# Side-chain substitutions in a minibinder against a carboxymuconolactone decarboxylase-like protein

A surface on which methionine, valine and tyrosine side chains lie beside acidic and basic ones poses a twofold problem: a binder must cover the nonpolar groups while accommodating charges of both signs. The target here, a carboxymuconolactone decarboxylase-like domain-containing protein from Pseudomonadota, presented such a site, built mostly from helices.

Target sequence: MTENDKPKDELLAKGLAMMDEVYGPGVSDMTAMVADYPYPGETVRHLFGEIWNRPHLSIRDRRLLVLGATAMLGRPDLVEVQVRGAILNNELDDNQLEEVALQLAFYAGWGNTTAVWKGIQEAKKKVAEERAAQAKT

Starting 82-residue minibinder: SDELVEEVRARLAKLNGGKPVDLDIRSGKEAAEVADMIFNFEVVMELFFGDPDDPEMDKEILHANLNKIVELMRERLEEMRQ

Computed backbone of the complex, before any changes:
Amino acid sequence: MTENDKPKDELLAKGLAMMDEVYGPGVSDMTAMVADYPYPGETVRHLFGEIWNRPHLSIRDRRLLVLGATAMLGRPDLVEVQVRGAILNNELDDNQLEEVALQLAFYAGWGNTTAVWKGIQEAKKKVAEERAAQAKT
Amino acid sequence: SDELVEEVRARLAKLNGGKPVDLDIRSGKEAAEVADMIFNFEVVMELFFGDPDDPEMDKEILHANLNKIVELMRERLEEMRQ
Repeated sequence: MTENDKPKDELLAKGLAMMDEVYGPGVSDMTAMVADYPYPGETVRHLFGEIWNRPHLSIRDRRLLVLGATAMLGRPDLVEVQVRGAILNNELDDNQLEEVALQLAFYAGWGNTTAVWKGIQEAKKKVAEERAAQAKT
Repeated sequence: SDELVEEVRARLAKLNGGKPVDLDIRSGKEAAEVADMIFNFEVVMELFFGDPDDPEMDKEILHANLNKIVELMRERLEEMRQ
């Protein structure tokens, strides 16, 4: 390993750890499977290893920014992923999740925000189902 | 827990083009672990490659990564049994 390779290995480790903090435990194991691809590998190192790890905005604050940007895409699946992370980290309660949709309706438009609302409901449903299944085991 | 095992098997089969995945799940606890791993796999796929349920999803990419995760699932289940 050359000196130039060492910072990239450190960024990858930081990025994988941050992905667990953003999306939930066990995500880093799955992310490591795709870190060999150039685009995912650079995303893990720089977006998650550097940008998400910067001070001055919490993970919660950064998630709210990402939810705002994601709303413009009209993709309930991406909203679901973010909201699941928020629920697992206790970042946003039910009332606050409702406020997210209400706020975004006036900025991203009602059509895009229907996708946000659907993503929120799906995340809540899946987390509740996961917790119920874990309680039975 | 038999219901969860069947749900997990059905989800894996759907991801595997409708074909059963050869994975020995022996309990509800094991099924819950596999369900968590499936969810995390879907997160990573959605972030970098696309929605696994999208008909236009690149099936070669989906299949290749599914094969990797199934090997991790086997390893995890063996660890749980020790």

All structures and effects were computed, and none was measured experimentally. Each design was made from, and compared with, the current lead, initially the starting minibinder. Mutations always refer to the binder.

## Design 1: Asp51His

Asp51, in a binder loop, lay near the similarly charged target Asp77. Changing it to histidine left computed binding about the same. His51 only grazed the target aspartate, suggesting that little was gained by relieving repulsion at this loop position.

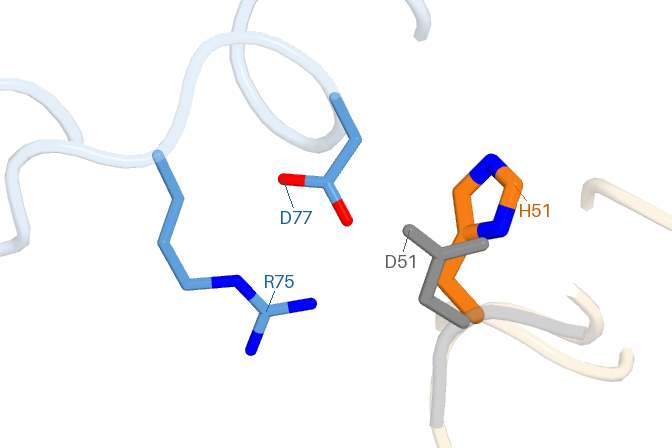
Asp51His, with the old side chain in gray, the new one in orange, and target Arg75 and Asp77 in blue. Each close-up shows one of several predicted models, with close polar atoms joined by dashes; the discussion ignores those that don't recur across predictions.

## Design 2: Leu47Val

Leu47, in binder helix 2, rested against target Tyr23. The valine variant was predicted to bind more weakly. It could not be placed reliably, but a shorter, β-branched side chain may have failed to reach the aromatic ring.

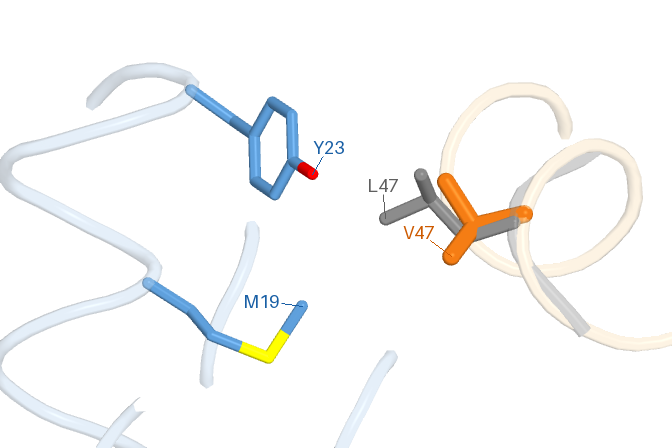
Leu47Val with target Met19 and Tyr23.

## Design 3: Phe39Asn and Phe49Val

Both mutations fell in helix 2, where Phe39 lay against target Arg84 and Phe49 against target Val34 and Tyr37. Together they made little difference to the score. Asn39 formed a hydrogen bond to target Glu130, whereas Val49 kept no consistent contact. A gain at one position may have offset a loss at the other, although this design could not separate them.

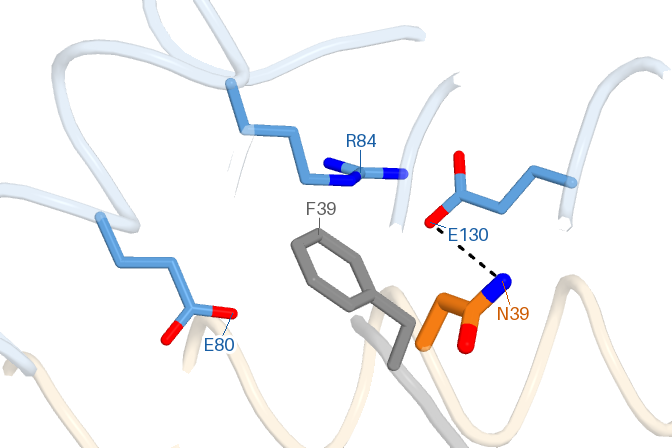
Phe39Asn with target Glu80, Arg84 and Glu130.

## Design 4: Phe48Val

The ring of Phe48, in helix 2, nestled among target Met19, Val34, Tyr39, Pro40 and Thr43. With valine in its place, computed binding went down sharply. No dependable model of the complex emerged, but valine was probably too small to fill this largely nonpolar recess.

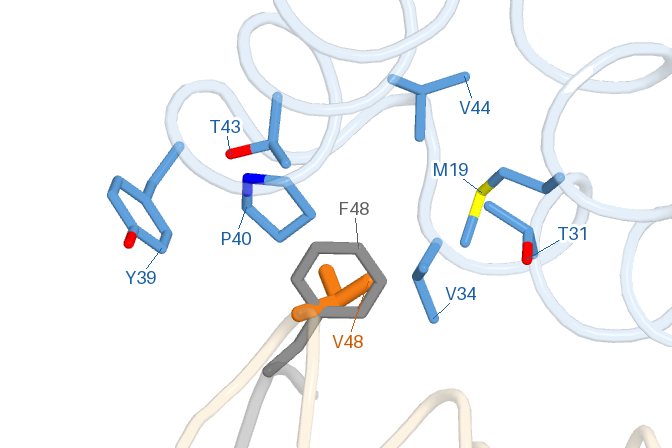
Phe48Val amid target residues including Met19, Val34, Tyr39, Pro40 and Thr43.

## Design 5: Asn40Met

Asn40, in helix 2, hydrogen-bonded to the backbone of target Pro25 and touched target Gly26 and Val27. Methionine was predicted to diminish binding. Its placement was uncertain, so the cause remained open; a longer side chain may fit poorly so close to the target backbone.

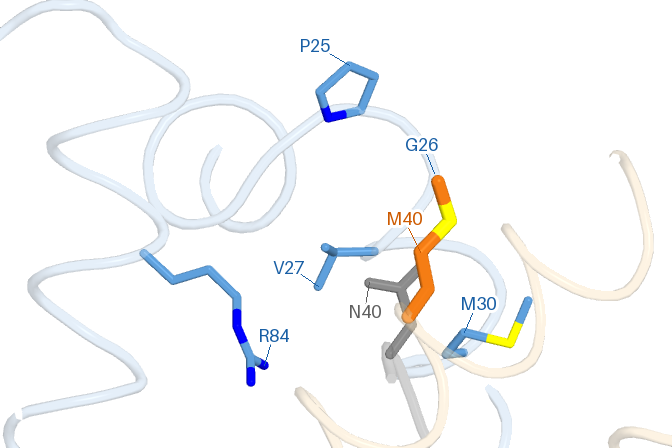
Asn40Met beside target Pro25, Gly26, Val27, Met30 and Arg84.

## Design 6: Asn40Ala

The same asparagine was shortened to alanine, removing the amide that bonded to target Pro25. Predicted binding was essentially unchanged. Ala40 still touched target Val27. The hydrogen bond thus appeared dispensable, making bulk the likelier reason for the result with methionine.

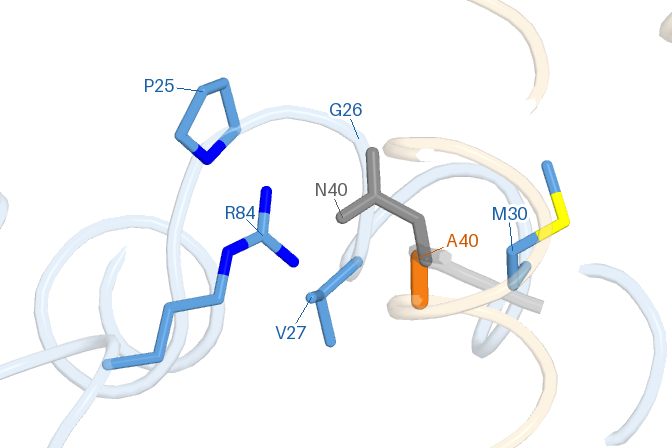
Asn40Ala beside target Pro25, Gly26, Val27, Met30 and Arg84.

## Design 7: Phe49Tyr

This mutation added a hydroxyl to the ring that contacted target Val34 and Tyr37. The design scored about level with the current lead. Tyr49 retained both contacts and hydrogen-bonded to the backbone of target Val34. The new bond may only have repaid the cost of removing water from the hydroxyl.

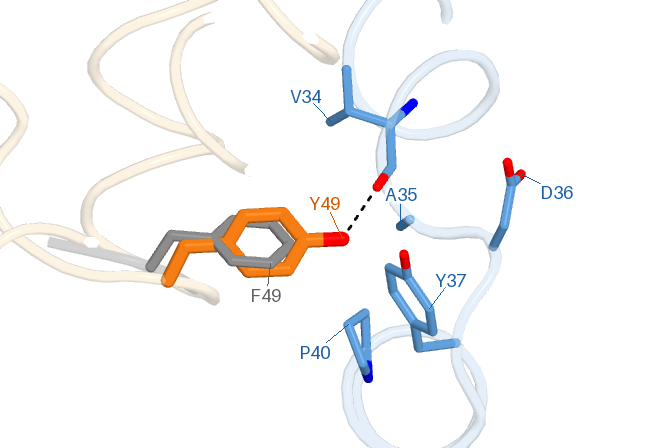
Phe49Tyr with target Val34 through Tyr37, and Pro40.

## Design 8: Glu46Lys

Glu46, in helix 2, held a negative charge near target Asp77, and lysine reversed that charge. The variant was predicted to bind more tightly and became the current lead. Lys46 lay against target Asp77, so the gain plausibly came from replacing repulsion between carboxylates with a complementary charge.

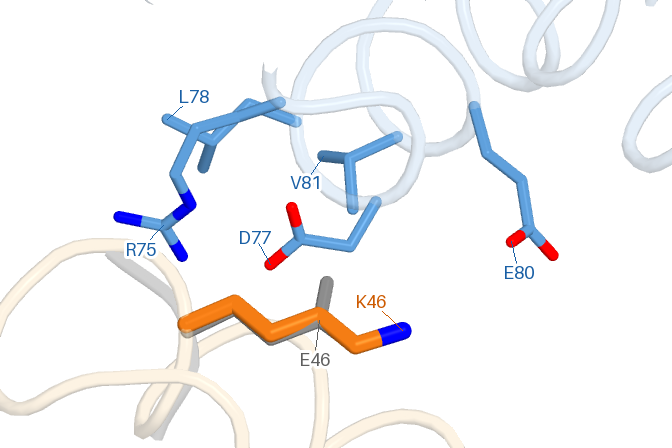
Glu46Lys among target Arg75, Asp77, Leu78, Glu80 and Val81.

## Design 9: Met37His and Lys46Arg

In helix 2, Met37 touched target Met30 and Lys46 touched target Asp77. Mutating both hardly moved computed binding, and the lead was retained. His37 stayed against target Met30. Arg46 formed a salt bridge with target Glu80 and hydrogen bonds to the backbone of target Asp77 and, through its own backbone, to target Arg75. It also approached the positive target Lys126, which may have cancelled these gains.

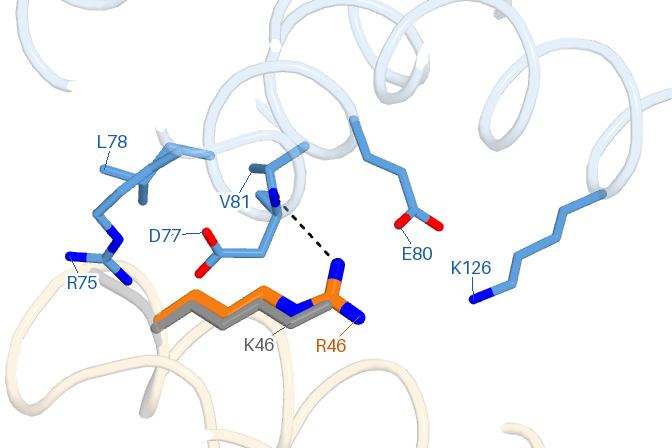
Lys46Arg among target residues including Arg75, Asp77, Glu80 and Lys126.

## Design 10: Phe49Ile and Asp51Leu

Aliphatic side chains replaced Phe49, which covered target Val34 and Tyr37, and Asp51, which adjoined target Asp77. This design was far inferior by the score. Neither new residue maintained contact with the target. Isoleucine, β-branched like valine, may be the wrong shape for position 49, but the leucine could have shared responsibility.

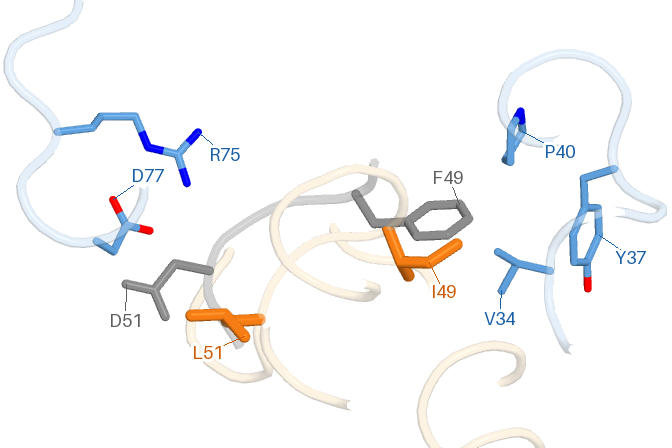
Phe49Ile and Asp51Leu with target Val34, Tyr37, Pro40, Arg75 and Asp77.

## Design 11: Asn40His and Leu47Arg

In the current lead, Asn40 contacted target Pro25, Gly26, Val27 and Met30, while Leu47 met target Tyr23. The double mutant was predicted to bind much more weakly. Both new residues hydrogen-bonded to target Tyr23, and His40 also to target Arg84, but binder Val43 and Phe48 lost contact with target Val27 and Met19, respectively. The larger polar groups probably disturbed nonpolar packing, although neither could be blamed alone.

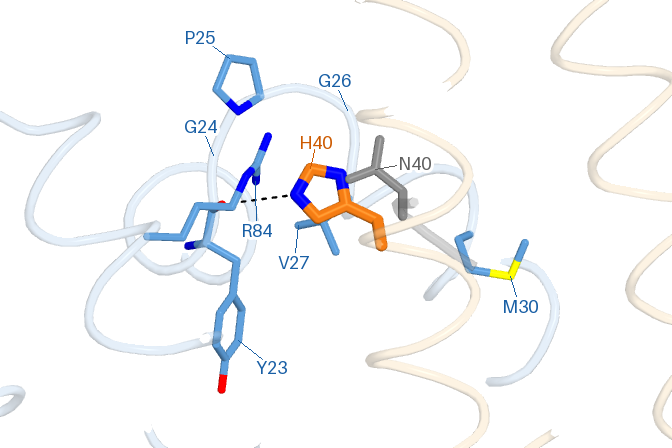
Asn40His with target Tyr23 through Val27, Met30 and Arg84.

## Design 12: Phe48Ser

Serine replaced Phe48, whose neighbors in the current lead were target Met19, Tyr39, Pro40 and Thr43. Computed binding went down. Ser48 reached only target Pro40, again consistent with an underfilled recess. The contacts did not establish why the drop was smaller than with valine, which had been tested in a different lead.

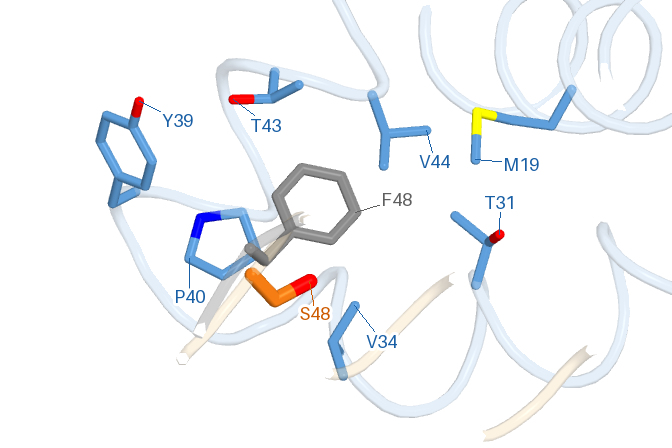
Phe48Ser amid target residues including Met19, Tyr39, Pro40 and Thr43.

## Design 13: Met37Lys

This mutation introduced a charge where binder Met37 met target Met30. It was predicted neither to boost nor to diminish binding appreciably. Lys37 preserved the contact, presumably through the hydrocarbon part of its side chain.

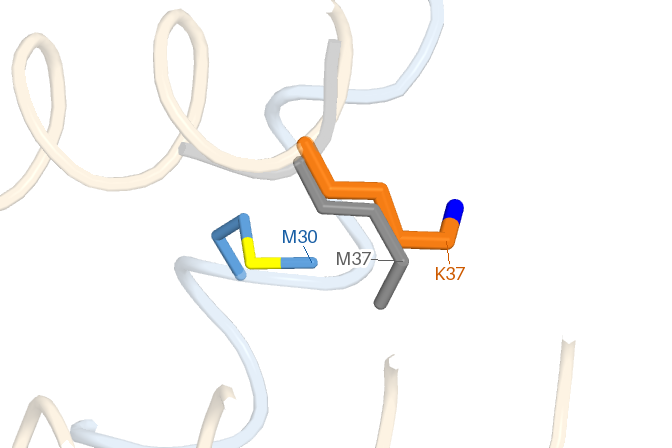
Met37Lys next to target Met30.

## Design 14: Met37Phe

An aromatic ring then replaced the same methionine beside target Met30. The score stayed about where it was. Phe37 also leaned on target Met30, as histidine and lysine had, suggesting that this contact demanded no particular chemistry.

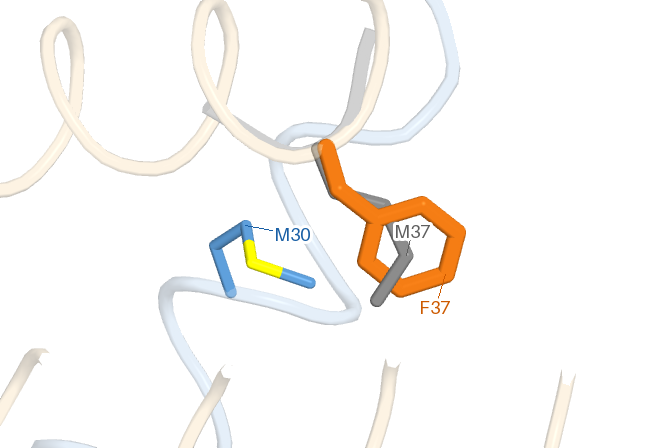
Met37Phe next to target Met30.

## Design 15: Phe39Asn

Phe39, which lay against target Arg84, was now mutated on its own. Computed binding went up markedly, and this design, carrying Lys46 and Asn39, became the current lead. Asn39 contacted and hydrogen-bonded to target Glu130, and binder Val43 regained contact with target Tyr23. A small amide probably suited these charged surroundings better than a phenyl ring. In design 3, the benefit may have been masked by Phe49Val, though that design also lacked Lys46.

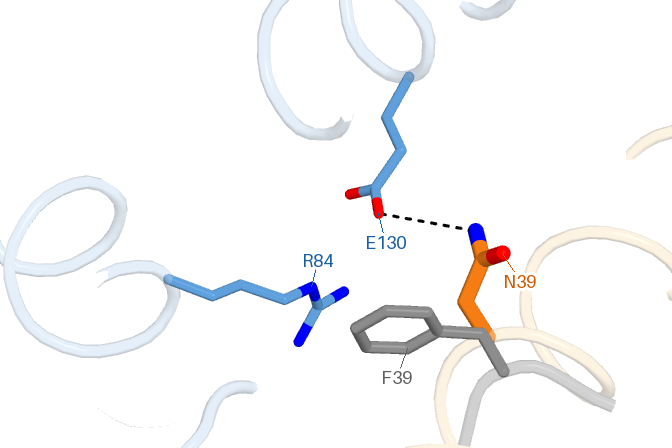
Phe39Asn with target Arg84 and Glu130.

## Design 16: Val44Ser and Ile69Glu

Val44, in helix 2, sat against target Met30, Thr31 and Val34, and Ile69, in helix 3, against target Met30 and Met33. Their polar replacements were predicted to diminish binding greatly. Ser44 kept target Met30 and hydrogen-bonded to target Thr31 but lost target Val34, while Glu69 merely brushed target Met30. The bond from binder Asn39 to target Glu130 also disappeared. Poorer coverage of the nonpolar patch was a likely cause, with each mutation's share unresolved.

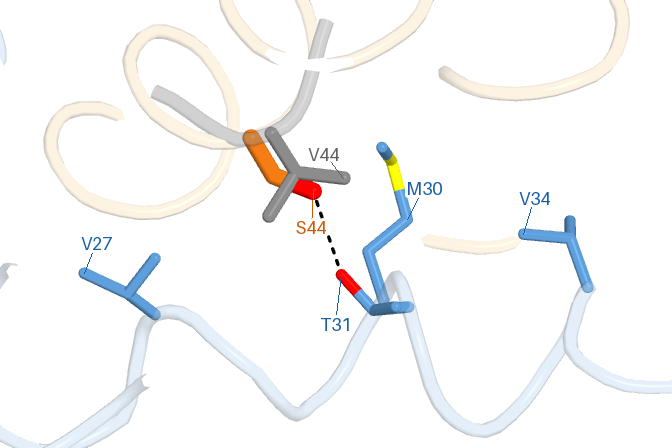
Val44Ser with target Val27, Met30, Thr31 and Val34.

## Design 17: Ala32Arg

Ala32, in helix 2, made only glancing contact with target Thr137. Arginine there had no clear effect on predicted binding. Arg32 skimmed target Glu130, Ala133 and Gln134 without forming a salt bridge, and was probably too peripheral to matter.

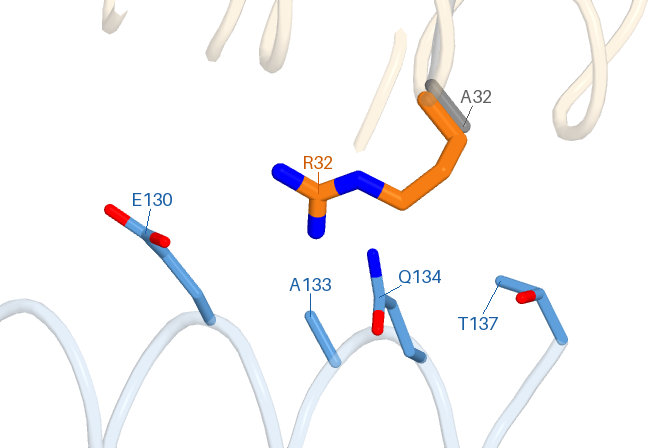
Ala32Arg near target Glu130, Ala133, Gln134 and Thr137.

## Design 18: Asp36Gln and Ile69Ala

Asp36, in helix 2, scarcely reached target Gln134, whereas Ile69 rested on target Met30 and Met33. The double mutant was superior by the score and became the current lead. Gln36 lightly touched target Pro25, Arg84 and Glu130, and Ala69 retained both methionine contacts. Binder Asn40 gained a hydrogen bond to target Arg84, and binder Phe41 met target Met30, although binder Phe48 lost target Met19. Removing a charge near target Glu130 may have helped, as may a smaller nonpolar residue in helix 3; neither mutation was tested alone.

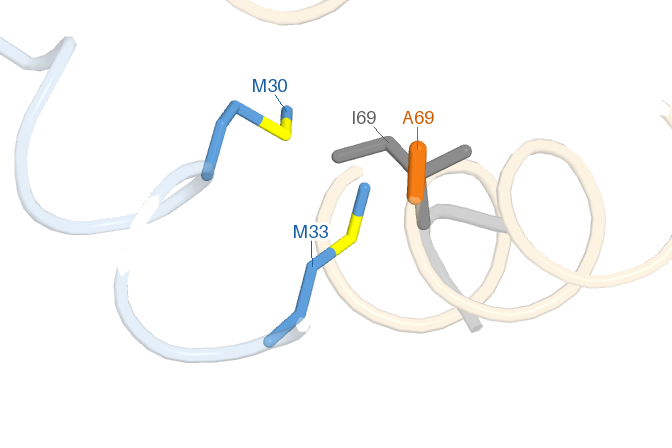
Ile69Ala with target Met30 and Met33.

## Design 19: Phe49Leu

Leucine replaced the ring that lay on target Val34 and Tyr37. Computed binding was comparable, and the lead kept Phe49. Leu49 held both contacts, unlike valine or isoleucine in the earlier double mutants. Reach and shape therefore seemed more important here than aromaticity.

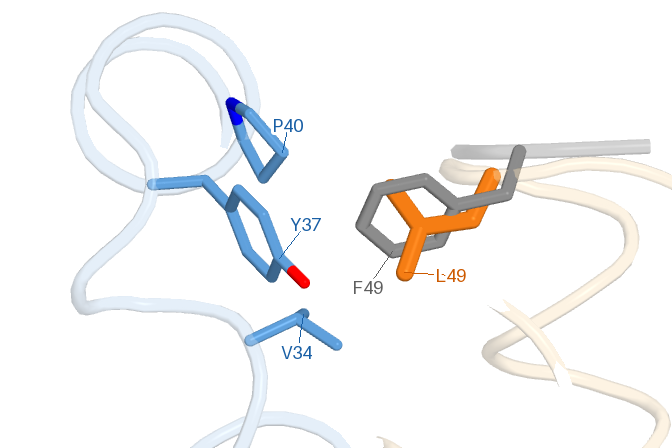
Phe49Leu with target Val34, Tyr37 and Pro40.

## The combination of Asp36Gln, Phe39Asn, Glu46Lys and Ile69Ala

Design 18, which carried these four mutations, ranked best overall. It was predicted to bind far more tightly than the starting minibinder, and its interface was modelled with confidence.

Final sequence: SDELVEEVRARLAKLNGGKPVDLDIRSGKEAAEVAQMINNFEVVMKLFFGDPDDPEMDKEILHANLNKAVELMRERLEEMRQ

Binder helix 2 supplied most of the interface. In the final model, binder Lys46 formed a salt bridge with target Glu80, and binder Glu42 another with target Lys126. Like charges remained close between binder Asp51 and target Asp77, and between binder Arg11 and target Lys126.

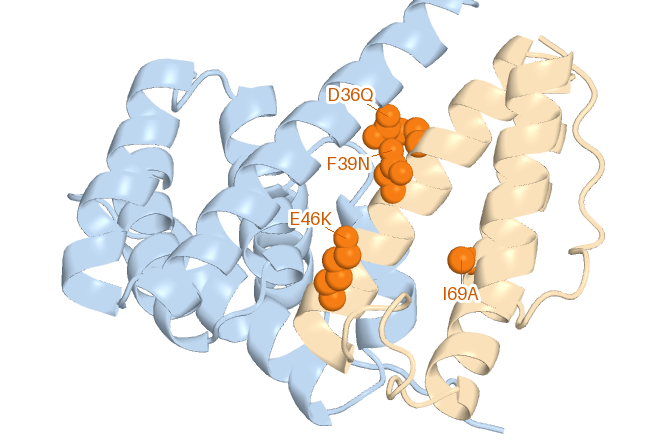
The final complex, with the target in pale blue, the binder in pale orange and the side chains that differ from the start as orange spheres.

## What the target wants from a binder

The predictions favored a nonpolar core on binder helix 2: a large ring at position 48 beside target Pro40 and Thr43, leucine at 47 against target Tyr23, and phenylalanine, tyrosine or leucine at 49 over target Val34 and Tyr37. Valines at binder positions 43 and 44 and a nonpolar residue at 69, where alanine sufficed, completed this surface, although 43 was never varied and the other two changed only in double mutants.

Beside that core, the predictions favored a small hydrogen-bonding amide at binder position 39, facing target Glu130, and a positive side chain at 46, facing target Asp77 and Glu80. Glutamine at binder position 36 was favored in combination with Ala69, while positions 32 and 37 were indifferent to the replacements tried.

The choices to avoid in the binder, by the same predictions, were small residues at 48, valine at 47 and methionine at 40. Double mutants also cast doubt on β-branched residues at 49, histidine at 40, leucine at 51, and polar or charged groups at 44, 47 and 69. Added hydrogen bonds did not rescue computed binding in those designs that put polar groups into the nonpolar core.